# A nanobody against a muconolactone isomerase domain, edit by edit

The target was a muconolactone isomerase domain-containing protein from Dehalococcoidia: MKYFASGKQTVYPEDYKTKVEFLRKSQEWLKRKEAEGIVESAYSFTAGGGFIVFDVSSHNELVENLIDFPMYCLCEFTVQPLVTFHDNADFIINEFRKCGAYREENPDEYLSHCVYA

The starting binder was this nanobody: QVQLVESGGGSVQAGGSLRLSCAASGNTSNIRLMGWFRQGPGKEREGVASITTRRGTTYYTDSVKGRFTISQDNAKNTIYLQMNSLKPEDTAMYFCAGFVETPLGGGTVTFRRYWGRGTQVTVSS

Co-folded model of the target and the binder:
Amino acid sequence: MKYFASGKQTVYPEDYKTKVEFLRKSQEWLKRKEAEGIVESAYSFTAGGGFIVFDVSSHNELVENLIDFPMYCLCEFTVQPLVTFHDNADFIINEFRKCGAYREENPDEYLSHCVYA
Amino acid sequence: QVQLVESGGGSVQAGGSLRLSCAASGNTSNIRLMGWFRQGPGKEREGVASITTRRGTTYYTDSVKGRFTISQDNAKNTIYLQMNSLKPEDTAMYFCAGFVETPLGGGTVTFRRYWGRGTQVTVSS
């Protein structure tokens, strides 16, 4: 299961040594999680904040890995589940087939009355 | 809504001990992590210790490792900070923080931080 976790820092350590330590620990965490296949990608926005794409087996695994992120306590996060564009499109097309609004062989020719509720 | 109430602060001589408590109330089932932050005179608020509510995994800032112990009682929605071998540098207002998973609909969630009012710890030399 894939999750999009976007966040921004809302607590800033005053000491620059502490700021650097958090960033280096976060770089080490990211390298490890990418190697384990838990993190698919991570990016910073040029205007501030960033995101992490997780690839995990459950919501609990997402939460455990997100709260393990070294800067988690400095940030606020929003998390959204992901599906590929293709899988979502295939799902939607199949829902149209179930209601009779679409037929594969000749969509326009076989489009019959779909009873709209 | 989550409310956090700290207690156990006070004055103590260097080398002494204190135990802080933080009780959570309200909609506590979605608290994923709780922790302690402190703010000393003329300083910014810094993290001290944290604990995950499900696994009990702990984190400590380097300056308190070996002296402070965070623990939890999930039946009471309460965390504790046992502070031993206190130093004048530990003098600060200590704040409890709770990190709450909040659903927004459509499978979207946010993780928000709630603060307590703080409890003063003063360590005299």

Let us begin with the site, which joined a helical face of the target to a neighbouring strand. The helices offered hydrophobic side chains at Val63, Leu66, Ile67 and Tyr72, while the strand offered backbone hydrogen bonds at Phe77 and Val79. The nanobody's CDR1 and CDR2 loops met the helices, and CDR3 reached across to run beside the strand.

Every structure and outcome here was computed, and none was measured. Numbering is sequential along each chain and follows no antibody scheme. A script chose the edits, always applying them to the best design so far.

## CDR1 and CDR3 across the helices and strand

The first design combined R32K and G107R, and its predicted engagement of the target waned. Binder Arg32 had rested against target Val63, while binder Gly107 had only grazed the target from Val79 to Pro81. The variant could not be placed reliably, so we have no new contacts to explain the loss. We stayed with the starting design.

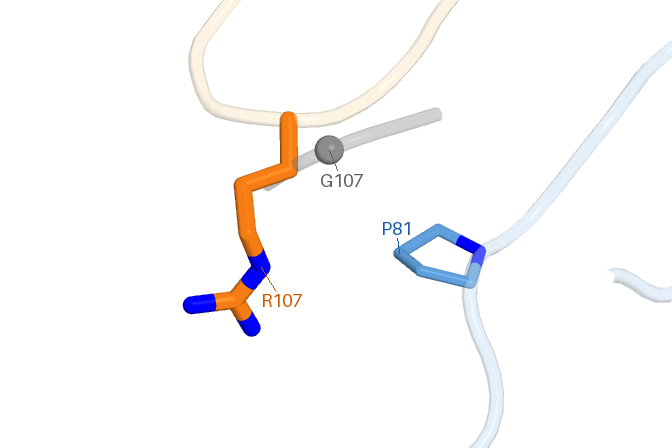
G107R near target Pro81, with the variant laid onto the earlier pose, the old residue gray, the new side chain orange and the target blue. The close-ups each come from a single predicted structure, whose polar contacts are dashed; some don't hold up in repeat predictions, and the text doesn't count them.

For the design with L33F and F99Y, the modelled affinity declined. Binder Leu33 and Phe99 had both leaned on target Tyr72, with Phe99 also reaching target Cys73. Both edits added bulk around the same ring, so crowding was plausible, though no dependable pose emerged to confirm it. Neither edit was kept.

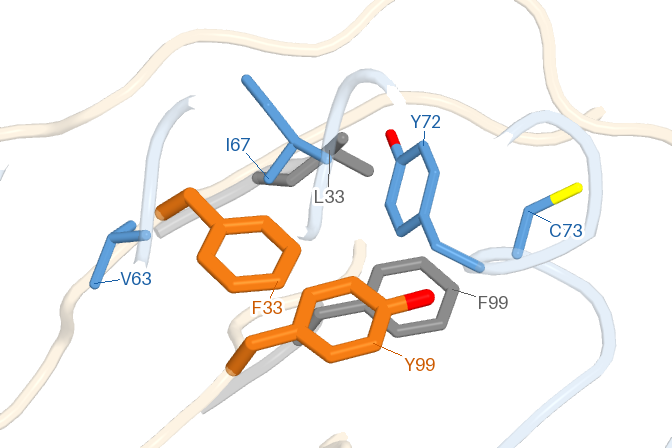
L33F and F99Y beside target Val63, Ile67, Tyr72 and Cys73.

After E101Q and G107T, computed binding was worse than that of the best design so far. Binder Glu101 had lain against target His59 and hydrogen-bonded to it. Glutamine kept the shape but removed the charge, while threonine restricted a flexible glycine position. Either could have mattered, but the new arrangement was uncertain, and both edits were dropped.

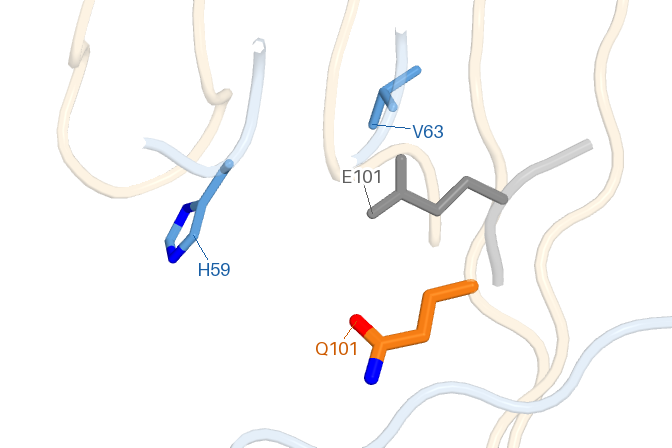
E101Q with target His59 and Val63.

Introduced together, R32L and V109F were a predicted setback, and the pair was set aside. Binder Arg32 had touched target Val63, and binder Val109 had met target Val79 through both packing and a backbone hydrogen bond. Without a trustworthy pose, we could not tell which edit was responsible.

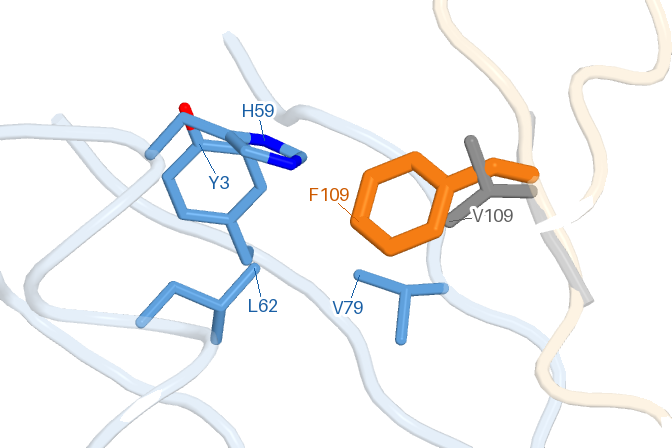
V109F among target Tyr3, His59, Leu62 and Val79.

## The region around target Tyr72 and Cys73

With E101R and R113W, modelled engagement weakened. Binder Glu101 had bonded to target His59, and binder Arg113 to target Thr10 and the backbone of Cys73. One edit reversed a charge, and the other replaced a flexible hydrogen-bond donor with a rigid ring system. Those polar contacts may have suffered, but the variant's position was unresolved, and it went no further.

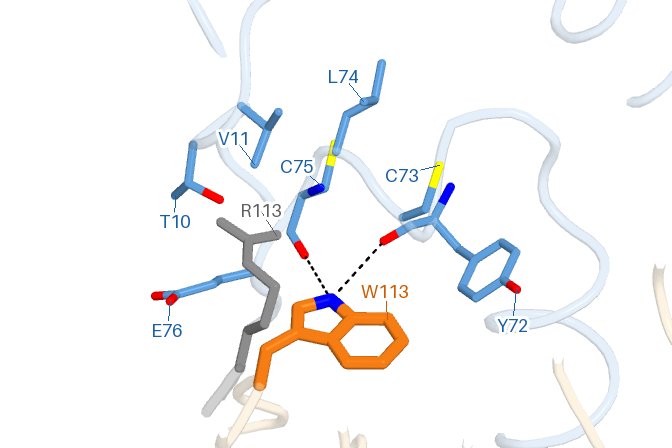
R113W near target Thr10, Val11 and the stretch from Tyr72 to Glu76.

For G107K with R113K, the expected affinity fell. Binder Gly107 had sat at the fringe of the site, while binder Arg113 had bridged target Thr10 and Cys73. Lysine keeps arginine's charge but lacks its broad, flat hydrogen-bonding group. That difference, or the loss of glycine, might explain the result, although no clear pose was available. The starting design stood.

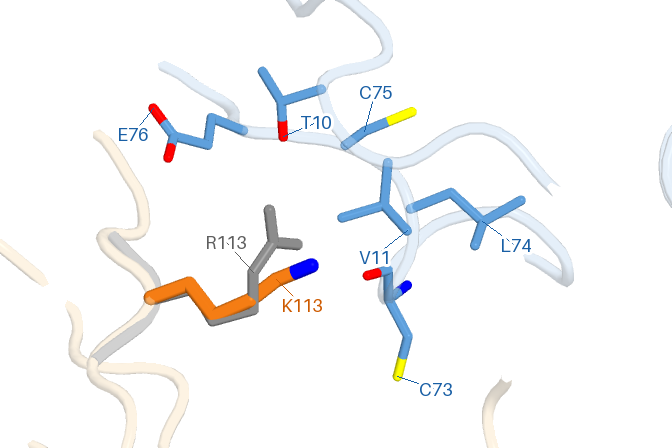
R113K, laid onto the earlier pose, near target Thr10, Val11 and Cys73 to Glu76.

Predicted binding after R54G and F111S fell short of the best design so far. Binder Arg54 had only brushed target Asn60 and Glu64. Binder Phe111, however, had nestled among target Val63, Leu66 and Val79, with its backbone bonded to target Phe77. A small polar serine could hardly fill that hydrophobic space, making it the likelier cause, but the edits were not separated and the pose was uncertain. Both were discarded.

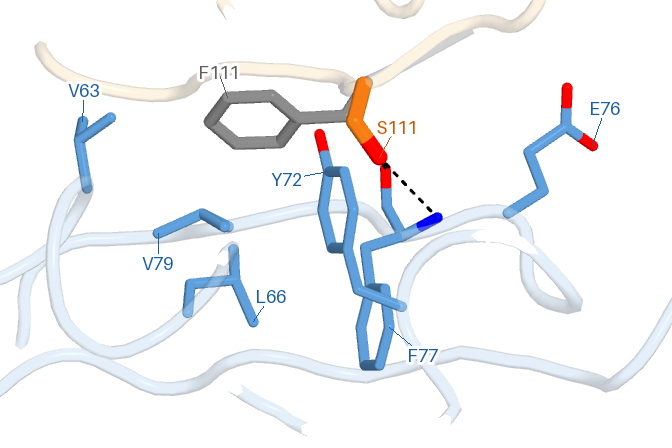
F111S facing target Val63, Leu66, Tyr72, Phe77 and Val79.

F99T and R113Y together set computed binding back and were not adopted. The first edit removed the ring that had touched target Tyr72 and Cys73, and the second replaced the arginine that had bonded to target Thr10 and Cys73. No reliable placement showed what the new residues did.

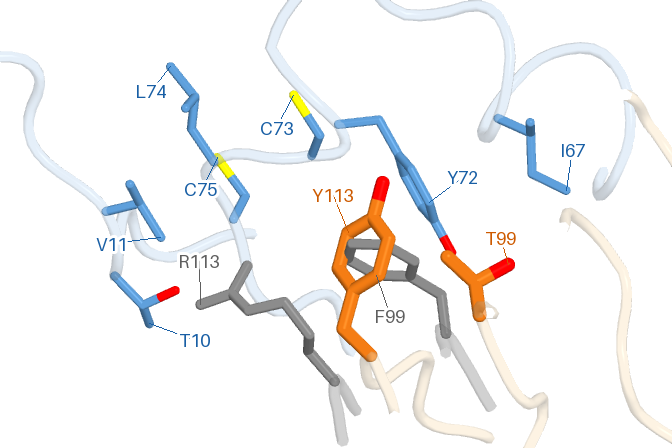
F99T and R113Y with target Thr10, Val11, Ile67, Tyr72 and Cys73.

With F99H and R113Y, predicted engagement intensified. Binder His99 kept a ring against target Tyr72 and added hydrogen bonds to that residue and to the backbone of target Cys75. Binder Tyr113 gave up the bond to target Thr10 but kept the one to the Cys73 backbone. It also settled against target Val11 and Cys73 and bonded through its own backbone to target Glu76, which binder Arg112 now touched as well.

Notice that this design differed from the previous one only at position 99. With Tyr113 present, histidine therefore outperformed threonine, probably because it could both pack as a ring and form hydrogen bonds. Both edits were carried forward as the best design so far.

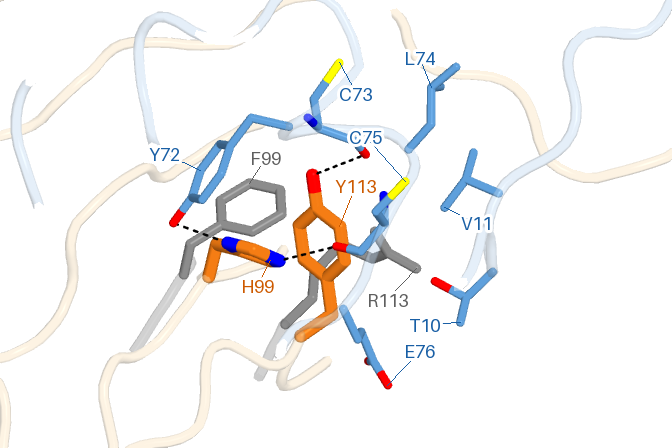
F99H and R113Y with target Thr10, Val11 and Tyr72 to Glu76.

## Along the target strand

For G107R with R112N, the modelled affinity dropped sharply. Binder Arg112 had lain against target Glu76 in a salt bridge, which a shorter, neutral asparagine could not reproduce. Binder Gly107 had skimmed target Val79 and Pro81, and its replacement had also featured in earlier losses. With no credible pose, either edit remained a suspect, and neither was retained.

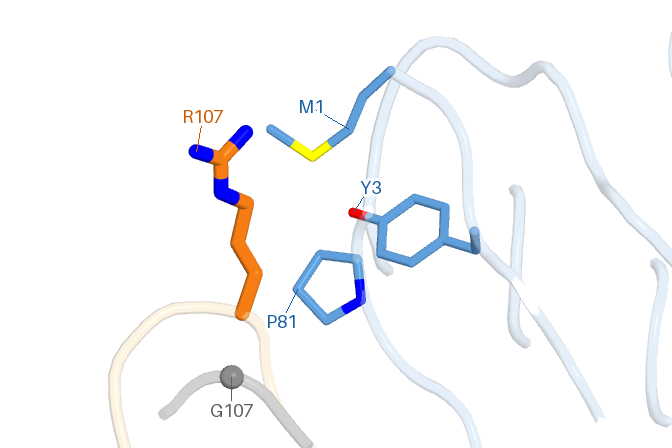
G107R, laid onto the earlier pose, near target Met1, Tyr3 and Pro81.

After R32K and V109F, computed binding was about level with the best design so far. Binder Lys32 touched target Val63 and Ile67, just as arginine had. Binder Phe109 preserved the packing and backbone bond with target Val79 and reached further, to target His59 and Leu62. The wider contact brought no clear net gain, so the best design so far was unchanged.

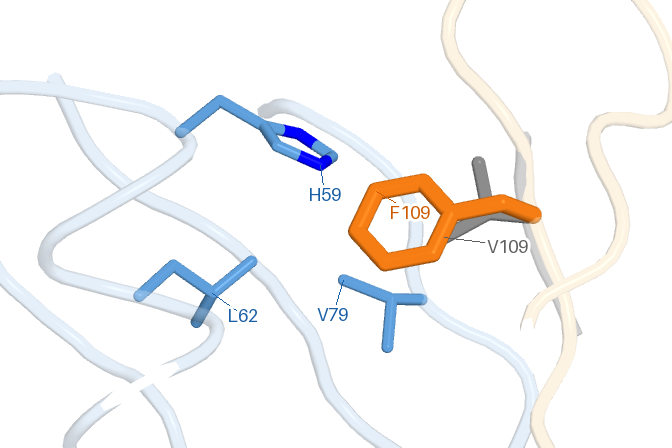
V109F beside target His59, Leu62 and Val79.

Introduced into this binder, V109F and Y113R were a large predicted improvement. Binder Phe109 held on to target Val79 as valine had, and extended to target His59 and Val63. The restored binder Arg113 traded tyrosine's contacts with target Val11 and Glu76 for hydrogen bonds along the target backbone at Tyr72, Cys73 and Cys75. Arginine is well suited to reaching neighbouring carbonyl oxygens in this way.

The rest of the interface shifted too. Binder Arg32 bonded to target Asn60, binder Leu33 reached target Ile67, and binder Glu44 bonded to the backbone of target Glu14. Meanwhile, binder Phe37, His99 and Thr110 lost their respective contacts with target Val11, Cys75 and Thr78.

V109F had already appeared in a losing design and a neutral one, each time with Arg32 replaced, so the gain may have depended on the combination of residues. Neither edit could take sole credit, and both were carried forward.

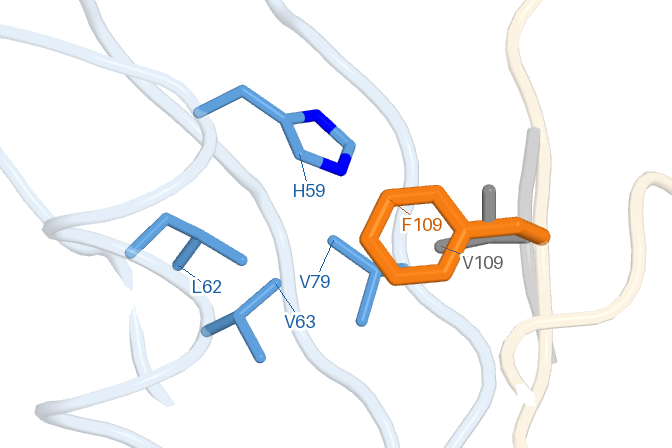
V109F beside target His59, Leu62, Val63 and Val79.

## The hydrophobic face and its rim

With R32I and F111V, modelled engagement waned steeply, and both edits were rejected. Binder Arg32 had bonded to target Asn60 and touched Val63, while binder Phe111 had covered target Val63, Leu66 and Tyr72. An isoleucine side chain cannot form that bond, and valine has much less reach than phenylalanine. The variant found no convincing pose, but this was another loss in which position 111 had shrunk.

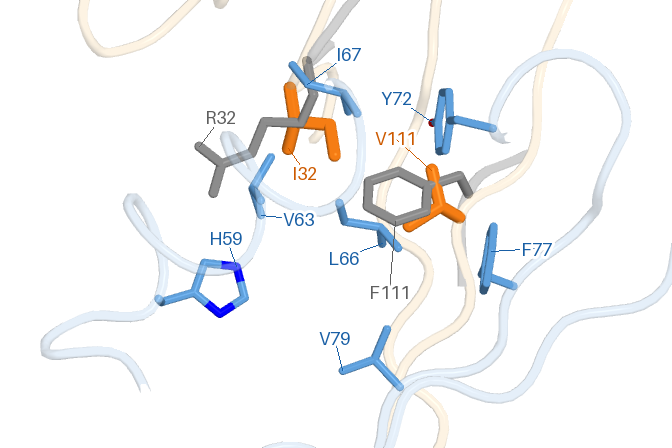
R32I and F111V facing target His59, Val63, Leu66, Ile67 and Tyr72.

For L33M with R112K, the predicted affinity declined greatly. Binder Met33 touched target Ile67 and Tyr72 just as leucine had, and neither residue at binder position 112 made a lasting target contact. The local contacts thus did not explain the drop. Elsewhere, binder Glu44 and Arg113 lost their bonds to the backbones of target Glu14 and Tyr72, respectively, and binder Thr52 left target Glu64, perhaps reflecting a shift in how the binder sat. The edits were not kept.

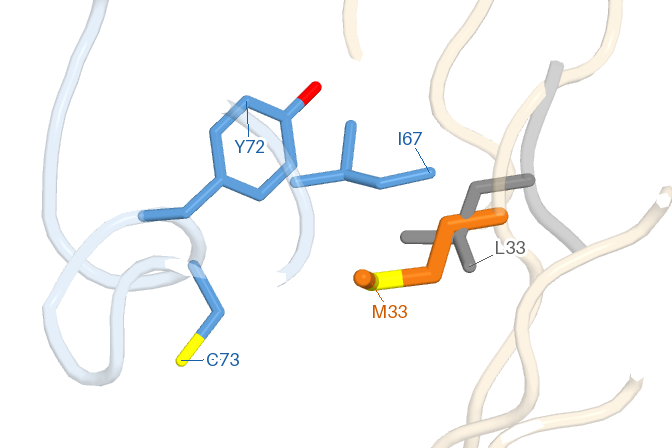
L33M with target Ile67, Tyr72 and Cys73.

After G107P and F109W, computed binding was worse than that of the best design so far. Binder Pro107 rested on target Pro81, which glycine had only grazed, and binder Trp109 kept phenylalanine's contacts with target His59, Val63 and Val79. Binder Arg55 gained a salt bridge to target Glu64 and binder Phe111 reached target Ile67, but binder Thr52 and Thr108 parted from target Glu64 and Gln80, respectively. These exchanges gave no clear explanation, though a stiffer loop or a bulkier ring may have fitted less comfortably. Both edits were dropped.

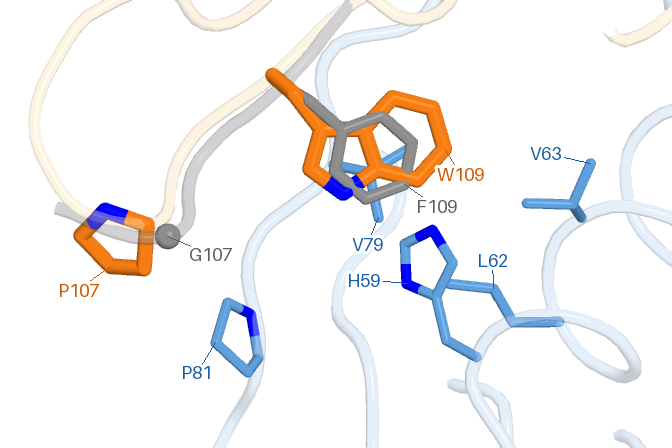
G107P and F109W with target His59, Leu62, Val63, Val79 and Pro81.

## The whole interface

The best design overall was the one produced by V109F and Y113R: QVQLVESGGGSVQAGGSLRLSCAASGNTSNIRLMGWFRQGPGKEREGVASITTRRGTTYYTDSVKGRFTISQDNAKNTIYLQMNSLKPEDTAMYFCAGHVETPLGGGTFTFRRYWGRGTQVTVSS

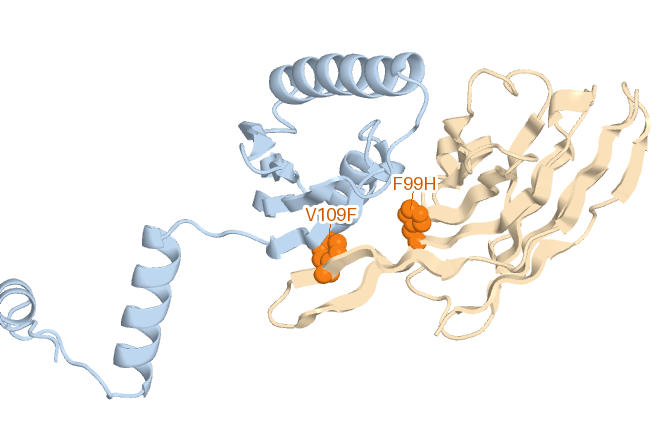
The whole final complex, with the target pale blue, the binder pale orange and the side chains changed by F99H and V109F as orange spheres.

Because position 113 had returned to arginine, only F99H and V109F separated this design from the start. Its predicted binding was far better, with moderate confidence in the modelled interface.

So what did this target want from a binder? The predictions favored a CDR3 that bonded to the target strand at Phe77 and Val79 while laying aromatic rings against the helices. Binder Phe109 spanned target His59, Val63 and Val79, and binder Phe111 covered target Val63, Leu66 and Tyr72, supported by binder Leu33 at target Ile67 and Tyr72.

Around that hydrophobic centre, the favored design placed hydrogen-bonding side chains. It had a polar ring, His99, against target Tyr72, and a long donor, Arg113, along the nearby target backbone. Binder Glu101 met target His59, and binder Arg32 met target Asn60.

The predictions argued against shrinking binder Phe111, replacing Gly107 or removing the charge of Glu101, and against assuming that mild swaps at Leu33 or Arg112 were harmless. Since the edits always came in pairs, each of those cautions remained an inference.